Designing a minibinder against a Paraburkholderia ferritin-like protein

The target is a ferritin-like domain-containing protein from Paraburkholderia.

Target sequence: MADVIAVLNDLVETSTDGDRGFRKAAEDAQSEELKALFIERADLCARGARELQDAIQGMGGKPGTGGSLAGSLHRGWVDVRLSITGRTDRGILAECEKAEDVAKARYEAALAADLPDDVRPIVERHYDVLIRMHERIRALRDAASR

Starting binder sequence: NVLAEILMELFEDLDKALDDFEEDEYAIKMNKEDYEEKRRKAIEKLIEKAAEAFRKYIEKVEEALN

A model of the two together, with the target as the first chain:
Amino acid sequence: MADVIAVLNDLVETSTDGDRGFRKAAEDAQSEELKALFIERADLCARGARELQDAIQGMGGKPGTGGSLAGSLHRGWVDVRLSITGRTDRGILAECEKAEDVAKARYEAALAADLPDDVRPIVERHYDVLIRMHERIRALRDAASR
Amino acid sequence: NVLAEILMELFEDLDKALDDFEEDEYAIKMNKEDYEEKRRKAIEKLIEKAAEAFRKYIEKVEEALN
């Protein structure tokens, strides 16, 4: 039980980092289409974090409420780097794809764990959404490379 | 262009340092014992790697300009 709660809280942190990261990407993006996409993903991350927190609470665990320190540092470093190299939509998409690669790995690790039957479908649904968005971001980045 | 290559090397070094810290943080959260000490050590390691990256950058810029 405690190992499952730790796994779910890792996903809460991952989803919170996603919410913050995609919300910042929406602010930085120049294309209105990309702004809308990044807001959509940020909102999905925020709702996903709440759903995971509710599941943790229902298991008698203590849900986490924030993102990770590493996530905050990565966002700060990305902001500095983009200030130097320019805030192009292609560059923003590349950073989002890298962040989604990390999130994908975290969800895959969680799904490799022995999750309870009432929790596993929640995590699987979040993973499916993440995979679809990751594919969209990759396709958009490829198209932006001209 | 040598200066652009040196700058990109700095970015790569800093990216690696942050990636290492993210891995350390993940491992630390899965082990509750000595969490604060392990986290402090991970932060110190990140700072050390960043300082080394900047020192290498400065040395290479100085070499390129001479």

All structures and binding outcomes here are computed predictions, and none has been measured.

What does D15K, in the binder's first helix, do to the starting design? Predicted binding is weaker. The replacement turns a short acidic side chain into a long basic one. Neither design settles into a reliable position on the target, so the loss cannot be traced to a contact, and the start remains the running best.

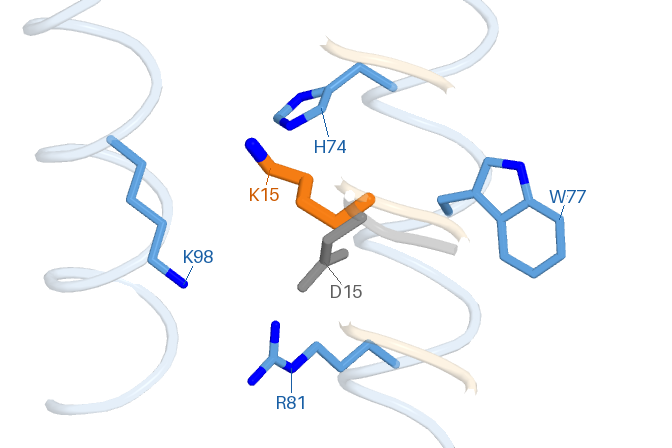
D15K near the target's His74, Trp77, Arg81 and Lys98, with the old side chain gray, the new one orange and target residues blue. Only one of the repeated predictions is pictured each time, with dashes for its possible hydrogen bonds; the description keeps to bonds found in a majority of the models.

How does Y26L, farther along the same helix, fare? It comes out behind in the prediction. Leucine keeps some of tyrosine's hydrophobic character but lacks its flat ring and hydroxyl. With the binder's placement uncertain before and after, there is no telling which feature matters.

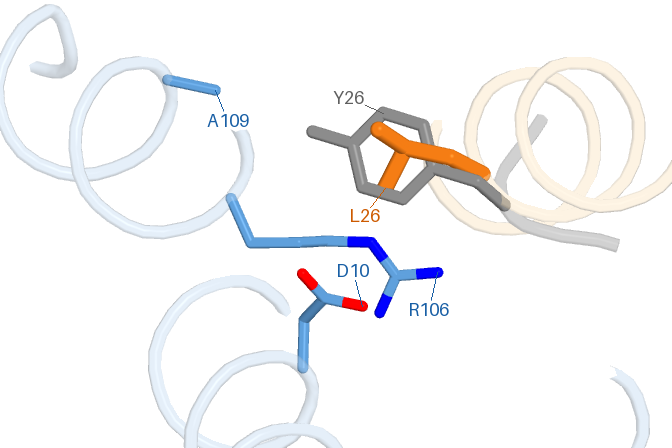
Y26L with the target's Asp10, Arg106 and Ala109.

What follows from K29E, a charge reversal in the first helix? The result is a predicted loss. Glutamate would be repelled by any acidic neighbor that lysine attracts, but neither model is dependable enough to establish such a pairing.

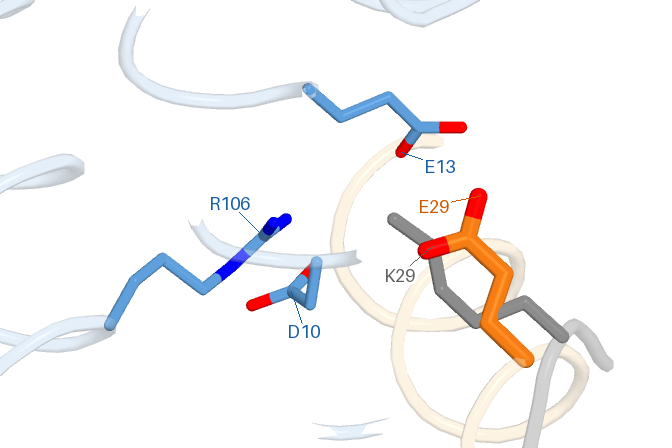
K29E beside the target's Asp10, Glu13 and Arg106.

What happens with Y26V? This replacement is predicted to impair binding, and the docking stays uncertain. Both leucine and valine now trail the binder's Tyr26, which suggests that a smaller aliphatic group cannot stand in for its ring.

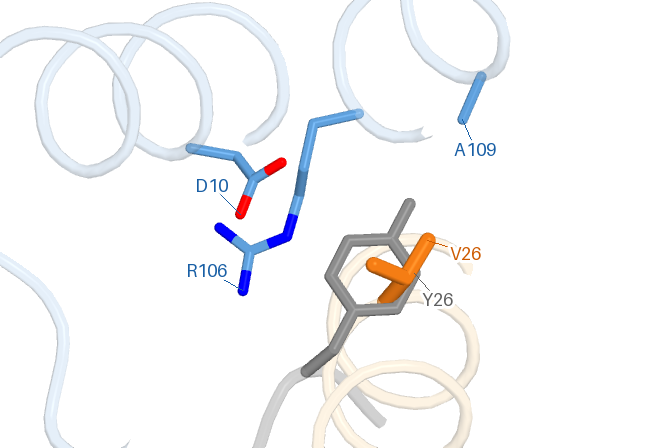
Y26V and the target's Asp10, Arg106 and Ala109.

How does D15Y compare with the running best? It falls behind in the prediction. No trustworthy arrangement emerges to explain why. Since lysine and tyrosine both add bulk and remove a negative charge, the binder's Asp15 may be useful for its size, its charge or both.

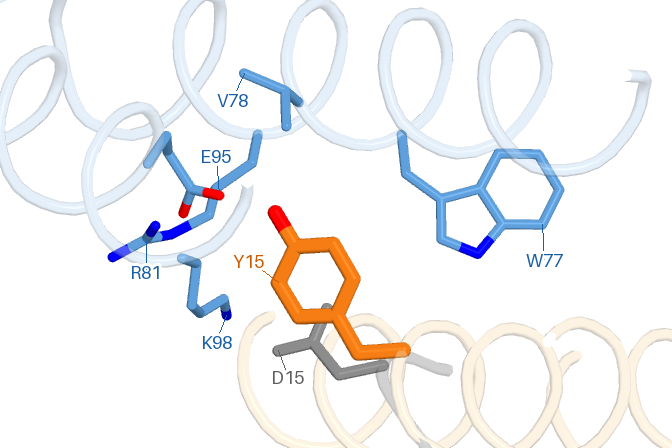
D15Y among the target's Trp77, Val78, Arg81, Glu95 and Lys98.

What is the effect of F21M/E22L, at adjacent first-helix positions? Together they give a predicted loss. A rigid ring becomes a flexible chain, and an acid becomes a hydrophobic group. The binder still has no clear placement, and this round cannot separate the two effects.

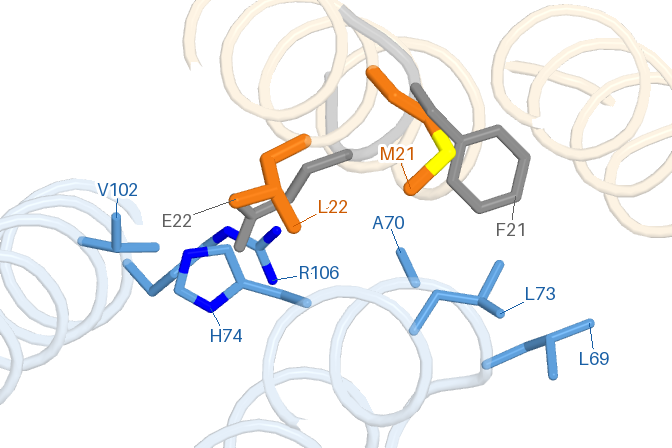
F21M/E22L with the target's Leu69, Ala70, Leu73, His74, Val102 and Arg106.

What does F21M do alone? Predicted binding is weaker than for the start. The models offer no reliable contacts, but methionine is hydrophobic too, so the binder's Phe21 probably contributes something through its shape.

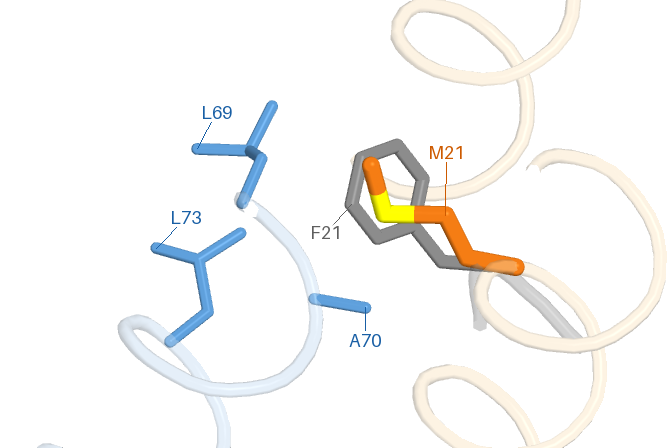
F21M next to the target's Leu69, Ala70 and Leu73.

Where does F21V/E25D leave the design? It lands behind the running best in the prediction. Both first-helix side chains shrink, one staying hydrophobic and the other acidic. Lost reach is a possible cause, though the docking is unresolved and neither replacement is isolated.

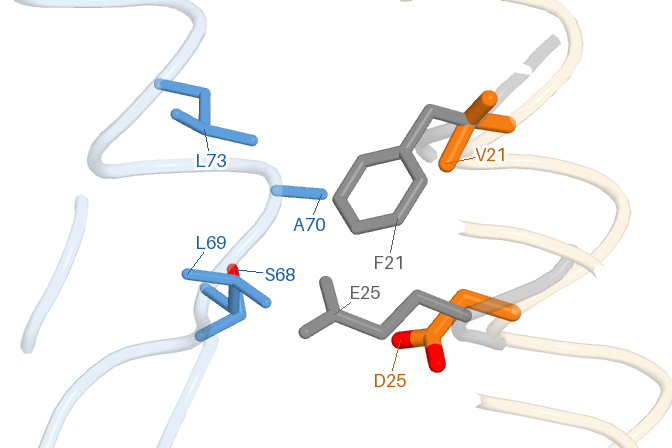
F21V/E25D with the target's Ser68, Leu69, Ala70 and Leu73.

What about I43V, in the binder's second helix? Predicted binding is about the same. Valine is one carbon smaller than isoleucine and makes no lasting contact with the target, which would fit such a neutral result. The replacement is not kept.

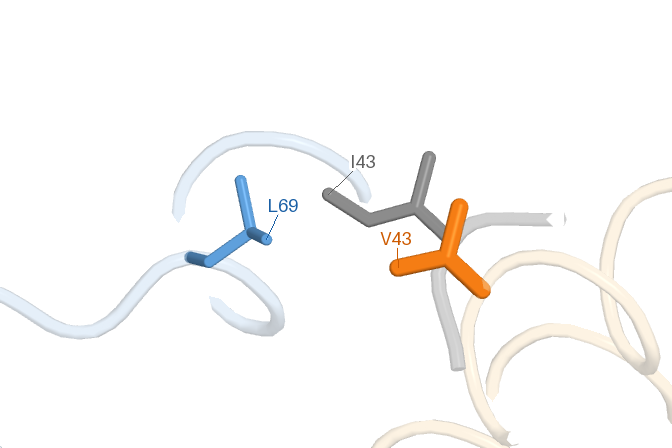
I43V and the target's Leu69.

How does L18H, in the first helix, turn out? It is predicted to impair binding. Histidine puts a polar ring in place of a hydrophobic branch, which could be costly if the position is buried. Both placements are too uncertain to confirm that.

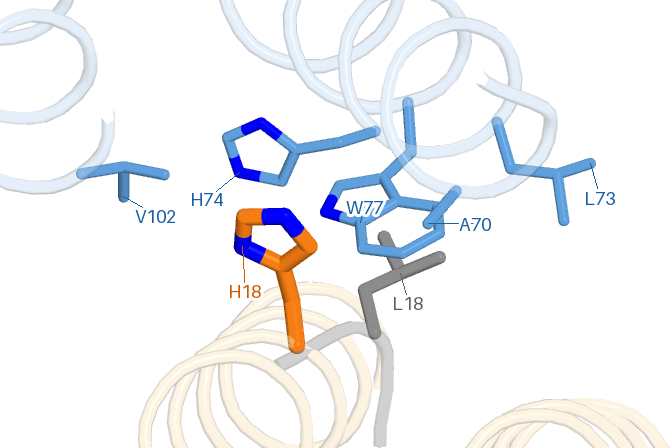
L18H among the target's Ala70, Leu73, His74, Trp77 and Val102.

What comes of F21K? The prediction is a loss, again without a well-defined complex. Every design that replaces the binder's Phe21 has so far trailed the start, hinting that the aromatic ring is worth preserving. The starting sequence is still the running best.

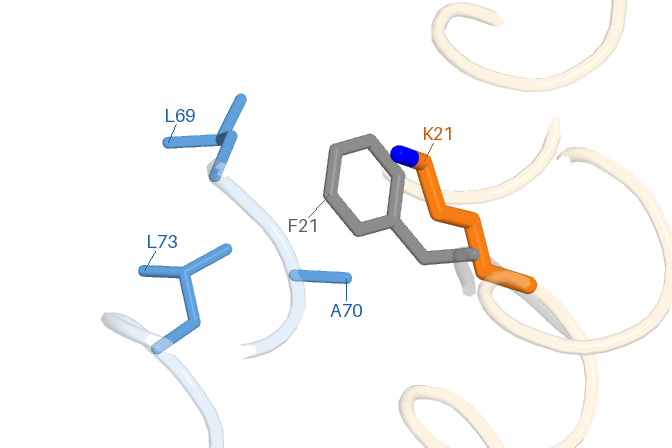
F21K beside the target's Leu69, Ala70 and Leu73.

What does L10F/E22A do in the first helix? It brings a large predicted gain and becomes the running best. The previously unsettled binder now takes a definite position. Its Phe10 just grazes the target's Trp77, while the backbone of its Ala22 forms a hydrogen bond with the target's Arg106.

Alanine favors helices and takes little room, so it may let the backbone approach that arginine, and phenylalanine may extend the hydrophobic face. Neither replacement is tested alone, so the credit belongs to the pair, and both are carried forward.

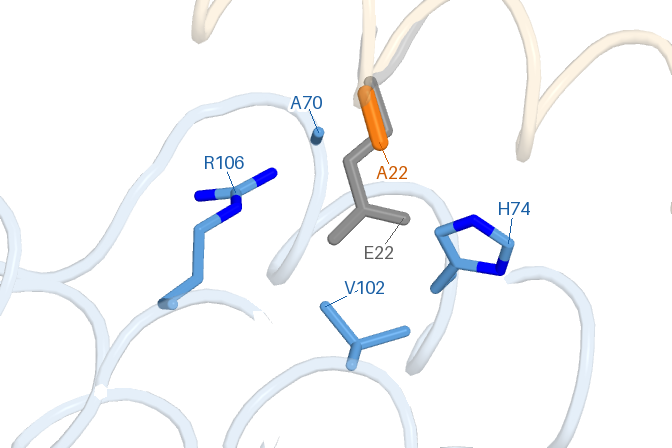
E22A, from the L10F/E22A pair, with the target's Ala70, His74, Val102 and Arg106.

How does A22V/E25L fare on this new background? Predicted binding is much weaker. In the running best, the binder's Ala22 bonds to the target's Arg106, and its Glu25 hydrogen-bonds to the backbone of the target's Leu69 and Ala70 while resting against Leu69. After the replacements, the binder has no reliable placement. Leucine's side chain cannot make glutamate's hydrogen bonds, and branched valine may crowd a close approach. Either or both could be responsible.

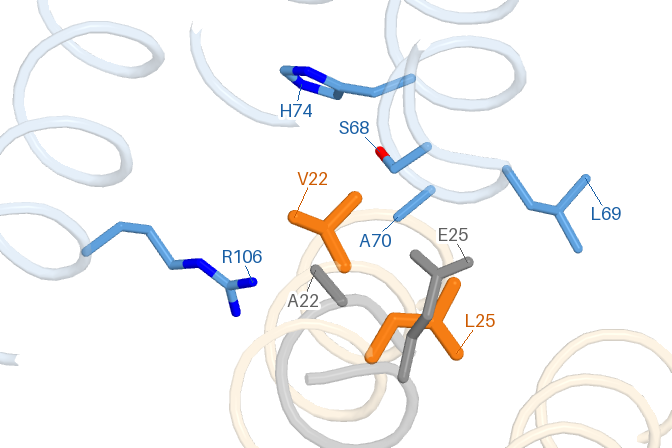
A22V/E25L with the target's Ser68, Leu69, Ala70, His74 and Arg106.

What is the result of L14M, in the first helix? It comes out ahead in the prediction and is kept in the running best. The binder's Leu14 lies against the target's Trp77, and methionine does the same. Elsewhere, the binder's Phe10 now sits properly against Trp77, and its Glu25 adds contact with the target's Ala70. A flexible, unbranched side chain may mold to the tryptophan ring more easily and let its neighbors settle.

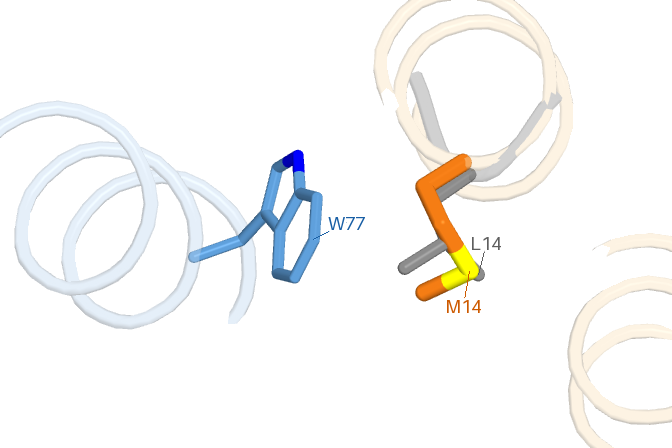
L14M against the target's Trp77.

How does the design respond to E25K? There is a large predicted loss. The binder's Glu25 nestles against the target's Leu69 and Ala70 and hydrogen-bonds to their backbone, whereas the lysine version has no dependable docking. A carboxylate can accept hydrogen bonds from exposed backbone NH groups, which lysine cannot do. That likely explains the result, and it also fits the loss in the round containing E25L. Aspartate keeps the charge but has less reach, and it was tried only in a pair.

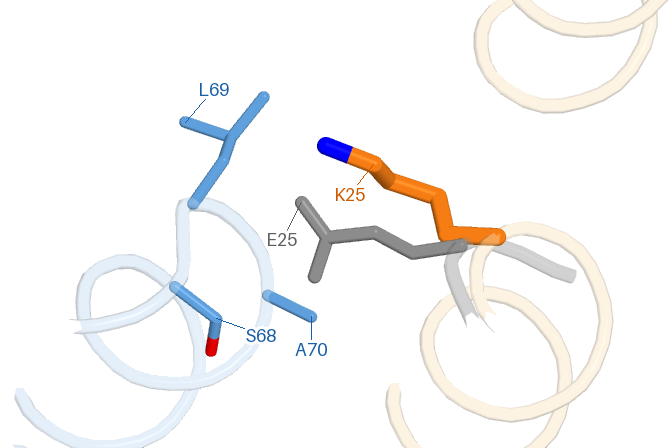
E25K beside the target's Ser68, Leu69 and Ala70.

What does R39M do in the second helix? It is predicted to improve binding and joins the running best. Arginine and methionine alike only brush the target's Leu69. Meanwhile, the binder's Glu25 loses its side-chain packing with the target's Ala70, and its Met30 leaves the target's Ala6. These contacts do not explain the gain. An uncharged side chain may simply be more comfortable near that leucine.

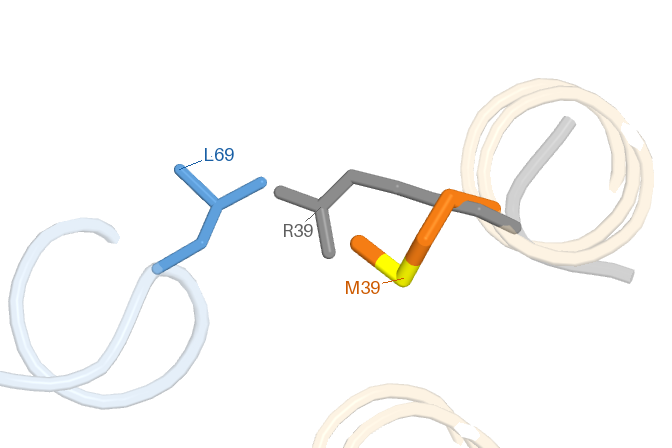
R39M near the target's Leu69.

What happens with D15A/I43N, one replacement in each helix? The pair comes out far behind in the prediction. The binder's Asp15 hydrogen-bonds to the target's Trp77 and forms salt bridges with its Arg81 and Lys98, while alanine keeps only a glancing contact with Lys98. At binder position 43, isoleucine and asparagine both skim the target's Leu69.

Losing the acid is the likelier cause, consistent with the earlier D15K and D15Y results. Asparagine could also unsettle the second helix, however, so the blame cannot be assigned firmly.

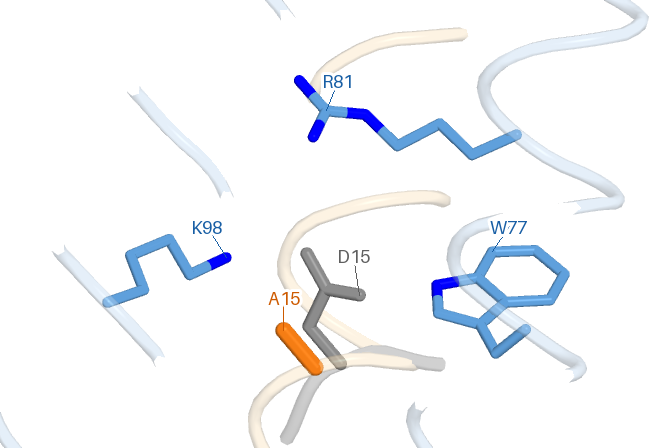
D15A, from the D15A/I43N pair, with the target's Trp77, Arg81 and Lys98.

How does F21W compare with the running best? It is predicted to impair binding greatly. Tryptophan lies against the same target residues as phenylalanine: Leu69, Ala70 and Leu73. The differences appear elsewhere. The binder's Asp15 loses its salt bridge to the target's Lys98, its Lys29 stops packing against the target's Glu13, and its Met30 moves from the target's Asp10 to Val7. The binder's Glu25 regains contact with the target's Ala70.

The larger ring seems to shift the helix at the expense of distant interactions. Alongside the methionine, valine and lysine variants, this points to a site that suits phenylalanine's particular size and shape.

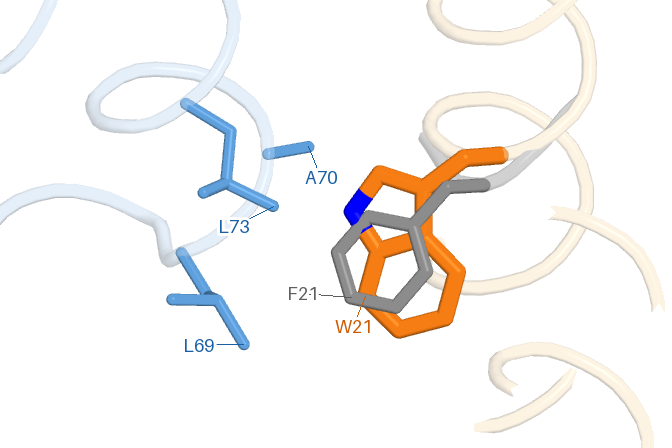
F21W against the target's Leu69, Ala70 and Leu73.

What does E12A do in the first helix? Predicted binding is essentially unchanged. Neither glutamate nor alanine touches the target consistently, so the position probably lies outside the interface. The binder's Met30 regains contact with the target's Ala6 without evident benefit, and the replacement is not kept.

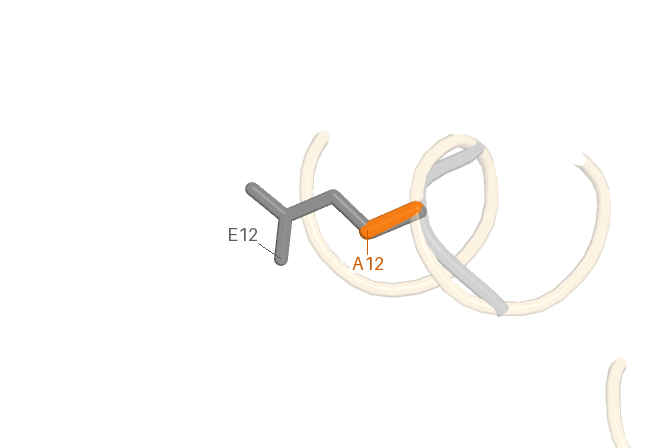
E12A, with no target residue close enough to be drawn.

The best design overall carries L10F/L14M/E22A/R39M. Its predicted binding is much stronger than that of the start, and its interface is modelled with confidence.

Final binder sequence: NVLAEILMEFFEDMDKALDDFAEDEYAIKMNKEDYEEKMRKAIEKLIEKAAEAFRKYIEKVEEALN

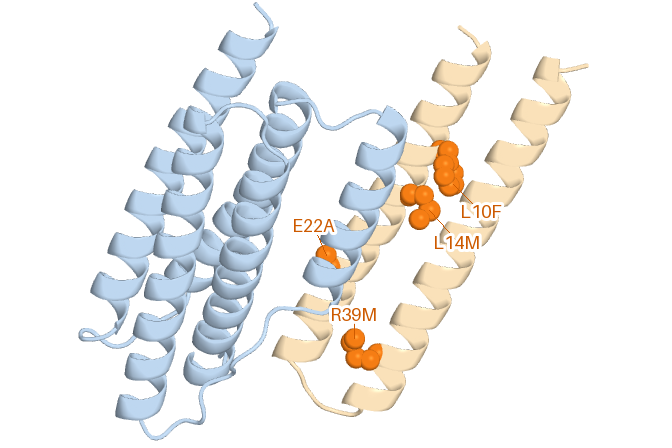
The final complex, with the target pale blue, the binder pale orange and the side chains that differ from the start as orange spheres.

For this target, the predictions favor a helix that combines hydrophobic contacts with well-placed charges. The target's Trp77 is the hub, surrounded by the binder's Phe10, Phe11, Met14 and Leu18. The binder's Phe11 also reaches the target's Arg81, Ile84 and Thr85, and its Leu18 reaches the target's His74. These binder positions appear to suit nonpolar side chains, with methionine preferred over leucine at 14. Binder position 21 favors phenylalanine against the target's Leu69, Ala70 and Leu73.

Two binder acids appear to anchor this face: Asp15, meeting the target's Trp77, Arg81 and Lys98, and Glu25, meeting the target's backbone at Leu69 and Ala70. A small residue seems best at binder position 22, whose backbone bonds to the target's Arg106. Farther along, the binder's Tyr26 lies against the target's Asp10 and Arg106, its Lys29 forms a salt bridge with the target's Glu13, and its Met30 covers the target's Asp10. In the binder's second helix, methionine is favored over arginine at 39, and valine makes little difference at 43, as does alanine at 12 in the first.

The predictions argue against removing or reversing the binder's charges at 15, 25 and 29, putting histidine at 18, or trading the ring at 26 for a smaller aliphatic group. They also argue against enlarging the ring at 21, since a side chain can keep its own partners while disturbing contacts along the rest of the helix.